How does a protein grip a surface where oily side chains lie among charged ones? It has to shield the first kind from water without stranding the second. That is the problem posed by this largely helical site on a YpoC family protein from Bacillaceae, and the binder facing it is a nanobody. Nothing here comes from experiment: structures and binding outcomes alike are computed predictions.

The target: MNDVPVPDPYCEAPFYSSSVTEVISLSVPIEEGIRKYPFYAEIRSIYRPVDHKPWTEVEKYVSFLLQEWKQEKGKLAALYQERKRAEASPFMVKQLANLISALWWANEKPVPSAKPSILSKESERLHIKPFNIEDRLAFVFEAPDHHASFVQLKEMFDELEKRFKVSLLKTKKSN

The starting nanobody: DVQLQASGGGSVQAGGSLRLSCVASQNISRFVGVGWYRQVPGSQRERVALISDFGIAYAGSVEGRFTISRDNAKNSIYLQMNNLKPEDSAVYYCRAFSRSDYWGQGTQVTVSS

Here is the predicted structure of the unmutated complex.
């Protein structure tokens, strides 16, 4: 049995209930867990500290999250065109978690917490990041279901991808 | 140490209108966002409306009836509430947030049928 409770730094709304302990499975392949659960790799590393960590294979796992976003963004755009905000909400929450994970992993770090105040403060230290990431994340956290948040999320993913690809080129040239 | 003072609450009949105001002790342009929340006794506070440089968000139950605005020169946040319903009765709180979170003391809105 490998069902574990979501630990304190990640047990935060909107990703997980803050009033009821949620459990996630560690018995699936890491990519399946990352697709299903917010901050899966960070949670897994708490319970299985010797297991593989995506922030040590940044090119593979940041690209994986960028691809997950690209597969989802068309569906989200269609939902907002049809004014189906409630249906978009769980997908927006998951993609918000994916952006946060991709952001920290691109900087070779695990996400430190799902708490908005900690994320805002710690994002000041990141080098590979969208413009004004601190304020844009704070806005999306407050209204993750709204179209304005989808616009911000889309722009942040695009900017992160561009900066990440530039970073990869610099790393390859130095090698 | 930002203080927010909300006003404009009161009692109205269903279908009526009210305009809430919230004055901040400092420039509201420094915040990521400003907004209005409401709470009935025994329930969680819920977002009613939020305005920022990135956009405006409304609760579904008030969309089309309520309008949030701000005046940065007056450090003021407004909520125009039209076509009020009994379920809109609550204490309304203004909020300003950035890395820190500031709340007003609230203003009571009561809508009678």
């Amino acid at each position: 049995m490998n069902d574990v409770p979501v630990p304190d730094p990640y047990c935060e709304a909107p990703f997980y209930s803050s009033s009821v302990t949620e459990v996630i499975s560690l018995s699936v392949p890491i990519e399946e867990g990352i697709r299903k659960y917010p901050f899966y790799a960070e949670i897994r590393s708490i319970y299985r500290p010797v297991d593989h960590k995506p922030w040590t294979e940044v090119e593979k796992y940041v690209s994986f999250l960028l691809q997950e976003w690209k597969q989802e963004k068309g569906k989200l755009a269609a939902l907002y065109q049809e004014r189906k905000r409630a249906e978009a909400s769980p997908f927006m929450v998951k993609q918000l978690a994916n952006l946060i994970s991709a952001l920290w992993w691109a900087n070779e770090k695990p996400v430190p917490s799902a708490k908005p105040s900690i994320l805002s403060k710690e994002s000041e230290r990141l080098h590979i990041k969208p413009f004004n990431i601190e304020d844009r994340l704070a806005f999306v956290f407050e209204a993750p279901d709204h179209h304005a948040s989808f616009v911000q999320l889309k722009e942040m993913f695009d900017e992160l991808e561009k900066r990440f690809k530039v970073s990869l080129l610099k790393t390859k040239k130095s090698n | 140490d930002v203080q927010l003072q909300a006003s404009g609450g009161g009692s109205v009949q269903a279908g009526g209108s009210l305009r809430l105001s919230c004055v901040a002790s400092q420039n509201i342009s420094r915040f990521v966002g400003v907004g209005w929340y409401r709470q009935v006794p025994g329930s969680q506070r819920e977002r009613v409306a939020l305005i920022s440089d990135f956009g405006i968000a409304y609760a579904g139950s008030v969309e089309g009836r309520f309008t949030i605005s701000r005046d940065n020169a007056k450090n003021s946040i407004y909520l125009q509430m039209n076509n009020l319903k009994p379920e809109d009765s609550a204490v309304y709180y203004c909020r300003a947030f950035s890395r820190s979170d500031y709340w007003g003391q609230g203003t009571q809105v009561t809508v009678s049928s």

Residues are numbered sequentially along each chain, not by an antibody scheme. Every mutation is in the binder, whose three recognition loops are CDR1, CDR2 and CDR3. Each round alters the running best, initially the starting nanobody, and is judged against it.

Q: Is Ala57→Leu harmful or helpful to the complex with the target?

A: Helpful, by prediction, and it becomes the running best. In CDR2, Ala57 touches only the target's His146, whereas leucine also reaches its Phe139 and Ala143, probably covering more nonpolar surface. Meanwhile the binder's framework Arg47 moves its salt bridge from target Asp145 to Glu142.

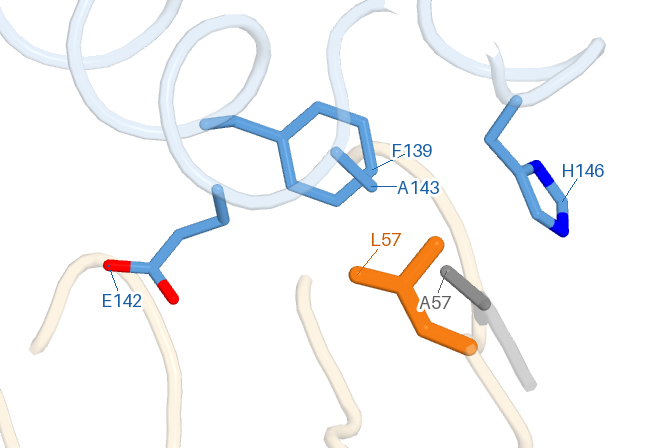
Ala57→Leu near target Phe139, Glu142, Ala143 and His146, with the old side chain gray, the new one orange and target residues blue. Throughout, dashed lines are the polar contacts of just the one model drawn; the description keeps to bonds found in a majority of the models.

Q: How does Ser98→Asp alter the way the binder recognises the target?

A: Predicted recognition worsens sharply, so serine stays. Ser98, in CDR3, has no lasting target contact, and the variant cannot be placed reliably. Added negative charge may suit this acid-bearing site poorly, but no contact demonstrates that.

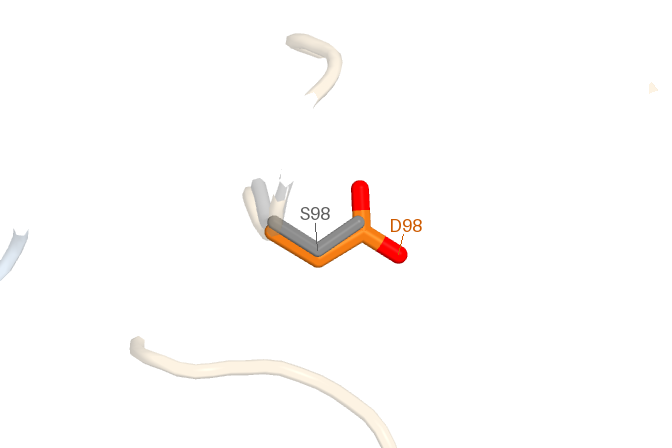
Ser98→Asp, with no target residue near enough to draw.

Q: Would Arg99→Gly hurt how this binder sticks to the target?

A: Yes, it's predicted to hurt, and the variant is set aside. Arg99 in CDR3 forms salt bridges with target Glu124 and Glu134. Glycine gives up both and here finds no steady contact in return, which likely explains the loss.

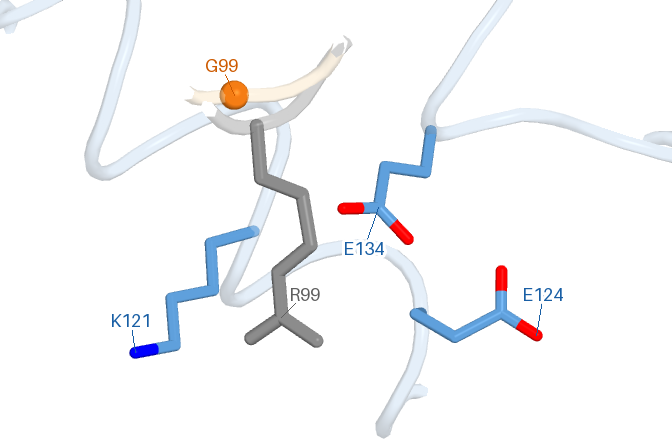
Arg99→Gly beside target Lys121, Glu124 and Glu134.

Q: Is binding to the target preserved in the Arg95→Phe variant?

A: No, predicted binding is greatly reduced. Arg95 in CDR3 pairs with the target's Glu142. Phenylalanine still lies against that glutamate but cannot balance its charge, and the binder's Arg47 loses its bridge to it too. Covering an acid while removing its partners is probably too costly for the extra packing nearby to repay.

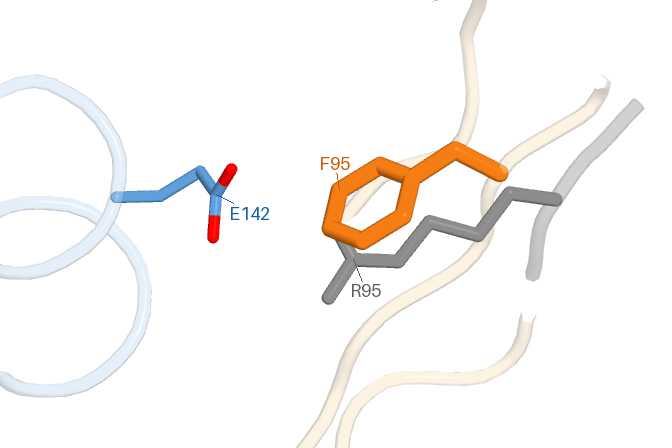
Arg95→Phe next to target Glu142.

Q: Briefly: Gly55→Leu + Phe97→Trp and binding?

A: The pair is predicted to impair it severely. Beforehand, Gly55 in CDR2 grazes target Phe139 and Ala148, and Phe97 in CDR3 rests against target Glu142; afterwards, no dependable complex emerges. Either larger side chain might crowd the interface, and this round cannot separate them.

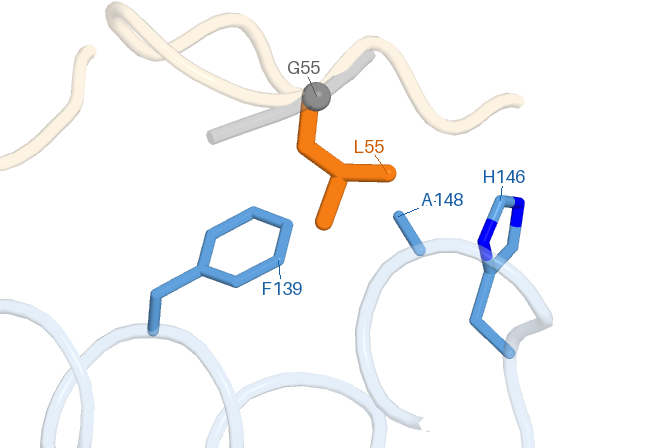
Gly55→Leu, overlaid on the earlier design's pose, with target Phe139, His146 and Ala148.

Q: Is Phe54→Thr + Arg95→Ser + Arg99→Ile harmful or helpful to the complex?

A: Very harmful in the model, which finds no convincing fit. The binder loses a CDR2 ring that lies against target Asp135, Arg136, Phe139 and Gln152, along with the arginines that pair with target Glu142, Glu124 and Glu134. Any of these losses could contribute.

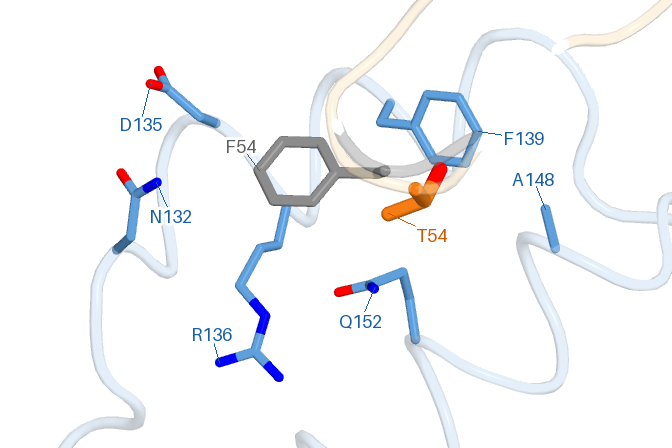
Phe54→Thr, overlaid on the earlier design's pose, among target Asp135, Arg136, Phe139 and Gln152.

Q: How does Phe54→Ala alone alter recognition of the target?

A: Predicted recognition worsens greatly, and the binder's placement becomes uncertain. This isolates position 54. A methyl group cannot span target Asp135, Arg136, Phe139 and Gln152 as the ring does, which suggests that the phenylalanine is an anchor.

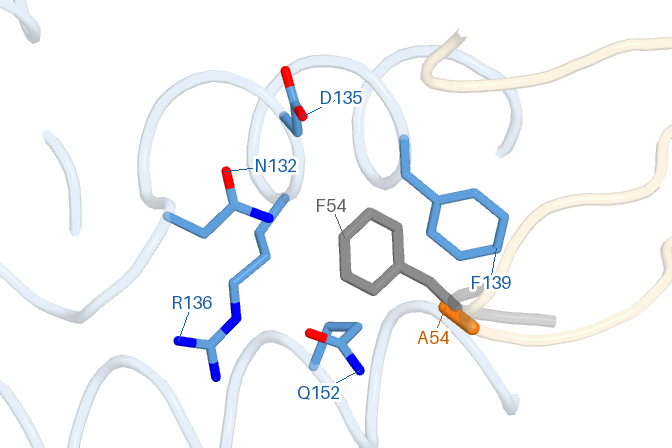
Phe54→Ala, overlaid on the earlier design's pose, with target Asn132, Asp135, Arg136, Phe139 and Gln152.

Q: Would Asp53→Lys + Ser100→Asp hurt how the binder sticks?

A: No, it's expected to help, actually, and both mutations join Leu57 in the running best. Asp53 in CDR2 has no steady partner, but lysine forms a salt bridge with target Asp135. Position 100 in CDR3 makes no lasting contact either way. The charge reversal is the more visible explanation, though neither mutation is tested alone.

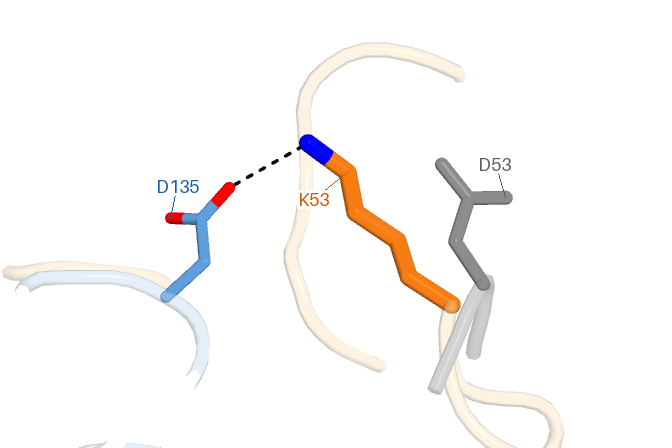
Asp53→Lys beside target Asp135.

Q: Is binding preserved in the Leu57→Ser variant?

A: No, it's predicted to fall steeply. Leucine covers target Phe139 and His146, while the small, polar serine yields no trustworthy arrangement. Together with the first round, this points to a need for nonpolar bulk against those rings.

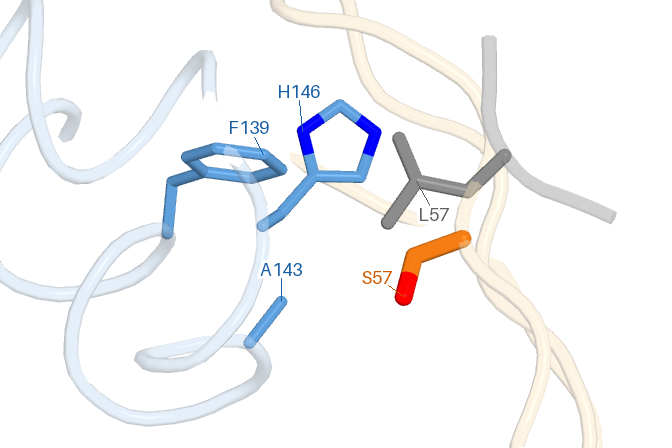
Leu57→Ser near target Phe139, Ala143 and His146.

Q: Briefly: Val32→Arg and binding?

A: It badly impairs computed binding, leaving no reliable complex. Val32 in CDR1 nestles against target Asp135, Ala138 and Phe139. An arginine might seem a natural partner for that aspartate, but it is probably too large for so close a fit.

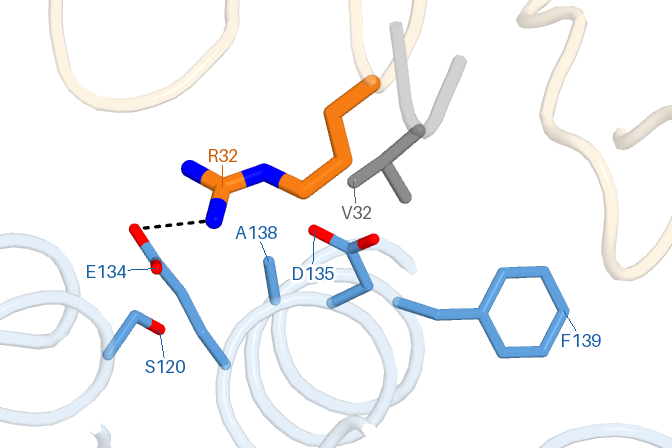
Val32→Arg among target Glu134, Asp135, Ala138 and Phe139.

Q: Is Gly55→Ala harmful or helpful to the complex?

A: Helpful, as modelled, and Ala55 is carried forward. Glycine has no steady contact in the running best, and alanine only brushes target Phe139, His146 and Ala148. Such light contact explains little; the methyl may fill a small gap or stiffen CDR2.

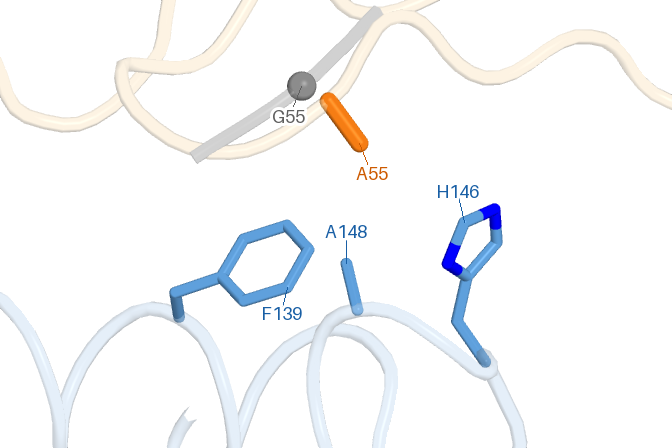
Gly55→Ala near target Phe139, His146 and Ala148.

Q: How does Val32→Leu + Leu57→Ala + Arg99→Gly alter recognition?

A: Predicted recognition becomes much worse, with no credible placement. In the running best, Val32 meets target Asp135, Ala138 and Phe139, Leu57 meets target Phe139 and His146, and Arg99 bridges target Glu124 and Glu134. Ala57 and Gly99 have each been the poorer choice in earlier rounds, so the effect of Leu32 remains unknown.

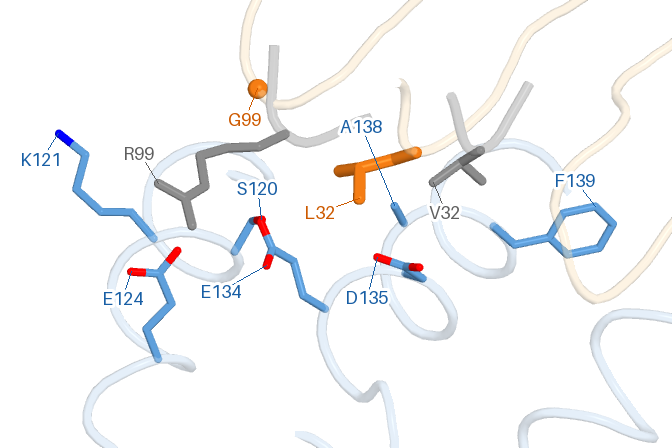
Val32→Leu + Arg99→Gly with target Glu124, Glu134, Asp135, Ala138 and Phe139.

Q: Would Leu50→Gly + Arg95→Glu hurt how the binder sticks?

A: Yes, it's predicted to hurt a great deal, and no clear binding geometry remains. Leu50 in CDR2 only skims target Glu142, while Arg95 forms a salt bridge with it. Glutamate would turn that attraction into repulsion, although losing the leucine may also matter.

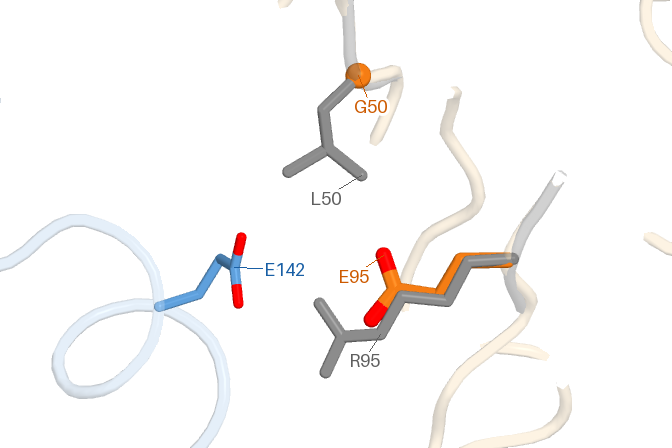
Leu50→Gly + Arg95→Glu, overlaid on the earlier design's pose, beside target Glu142.

Q: Is binding preserved in the Val32→Gly + Phe97→Thr variant?

A: No, modelled binding is much reduced. Position 32 goes from touching target Asp135, Ala138 and Phe139 to merely grazing Asp135, and position 97 lets go of target Ala138 and Glu142. The binder's Arg99 also loses its bridge to target Glu134. Thinner packing is the likely cause, with each mutation's share unresolved.

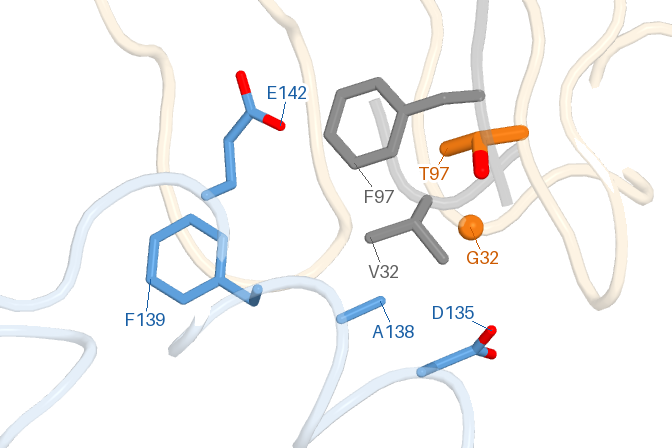
Val32→Gly + Phe97→Thr with target Asp135, Ala138, Phe139 and Glu142.

Q: Briefly: Phe54→His and binding?

A: The prediction is a large impairment. Histidine keeps contact with target Phe139 and Gln152, even hydrogen bonding to the latter, but leaves target Asp135 and Arg136. Elsewhere, the binder's Arg47 comes near the like-charged target Arg85. A new hydrogen bond apparently cannot replace the coverage of the larger, oilier ring.

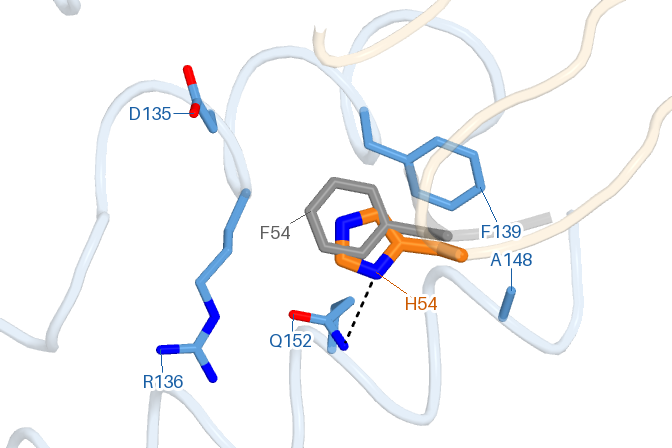
Phe54→His among target Asp135, Arg136, Phe139 and Gln152.

Q: Is Lys53→Arg + Ser98→Asp harmful or helpful to the complex?

A: Harmful, by prediction, so neither is kept. Arginine retains lysine's salt bridge with target Asp135, and position 98 just brushes target Ala138 before and after, while the binder's Arg99 loses target Glu134. Its earlier showing makes Asp98 the likelier culprit, but that does not clear Arg53.

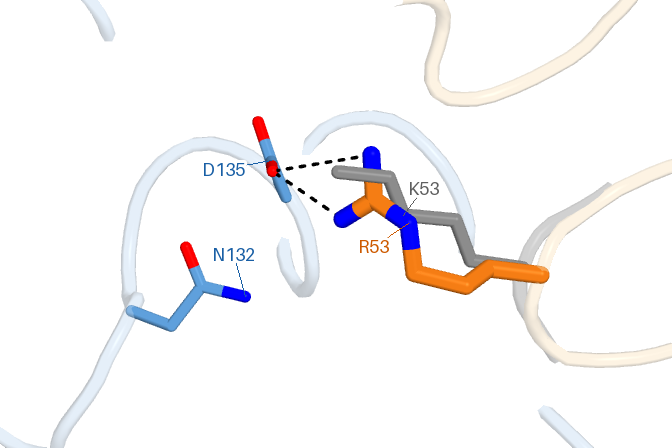
Lys53→Arg beside target Asn132 and Asp135.

Q: How does Val34→Met + Arg99→Gly + Asp101→Ala alter recognition?

A: Predicted recognition improves, and all three enter the running best. Position 99 exchanges its salt bridges to target Glu124 and Glu134 for a backbone-to-backbone hydrogen bond with target Ser117. Positions 34 in CDR1 and 101 in CDR3 have no steady target contact before or after. The binder's Arg47 shifts its bridge from target Glu142 to Asp145, and Val32 slips off target Ala138 and Phe139. Since Arg99→Gly alone fares worse on an earlier design, its surroundings seem to matter, perhaps by letting CDR3 settle differently.

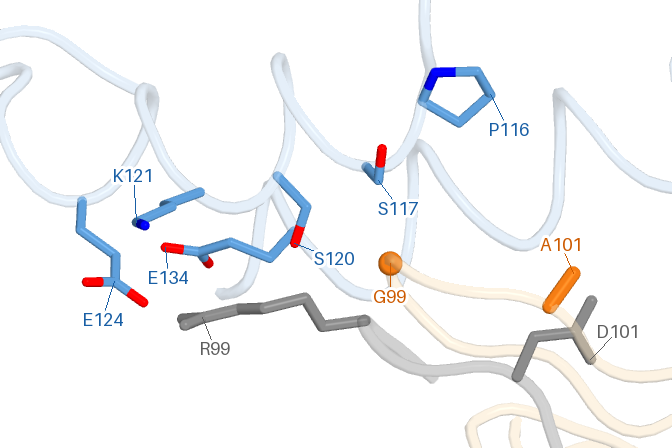
Arg99→Gly + Asp101→Ala with target Pro116, Ser117, Glu124 and Glu134.

Q: Would Val32→Thr hurt how the binder sticks?

A: No, the prediction shows no real effect, and valine stays. Valine now touches only target Asp135. Threonine, similar in shape, hydrogen bonds to it and also reaches target Ala138 and Phe139. The cost of taking its hydroxyl out of water may cancel those gains.

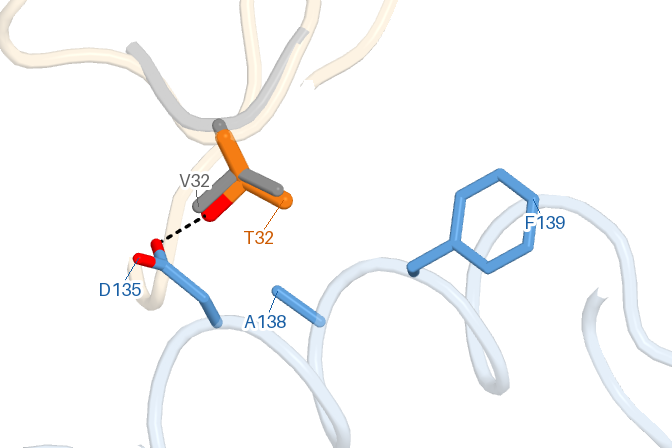
Val32→Thr near target Asp135, Ala138 and Phe139.

The best design overall carries Val34→Met + Asp53→Lys + Gly55→Ala + Ala57→Leu + Arg99→Gly + Ser100→Asp + Asp101→Ala. It is predicted to bind far better than the start, with a confidently modelled interface.

Its sequence: DVQLQASGGGSVQAGGSLRLSCVASQNISRFVGMGWYRQVPGSQRERVALISKFAILYAGSVEGRFTISRDNAKNSIYLQMNNLKPEDSAVYYCRAFSGDAYWGQGTQVTVSS

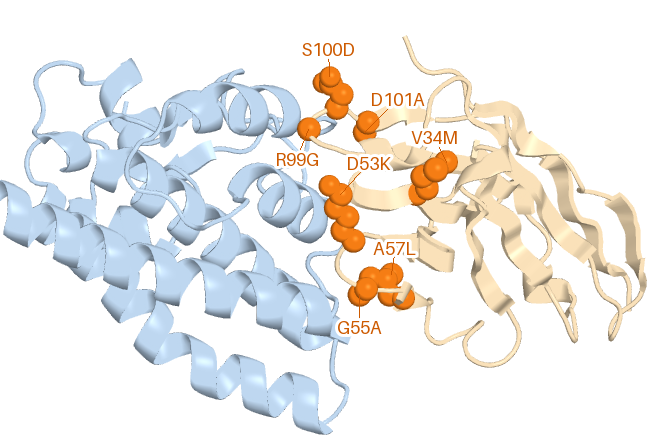
The whole final complex, with the target pale blue, the binder pale orange and side chains that differ from the start as orange spheres.

The predictions favor a binder that surrounds the target's Phe139 with nonpolar CDR2 side chains: phenylalanine at 54, leucine at 57 and a small alanine at 55. Alongside, they favor a compact, branched valine or threonine at 32, and keeping Phe97 against target Ala138 and Glu142, though that ring is never changed alone.

They also favor positive partners for the central acids. The binder's Arg95 pairs with target Glu142, supported by hydrogen bonds from framework Tyr37 and Arg47, and its Lys53, gained together with Asp100, pairs with target Asp135. The salt bridges from binder position 99 appear negotiable, but glycine succeeds there only in company with Met34 and Ala101.

What the predictions advise against is shrinking the side chains at 54 or 57 or making them polar, removing the positive charge at 95, placing arginine at 32, and introducing aspartate at 98.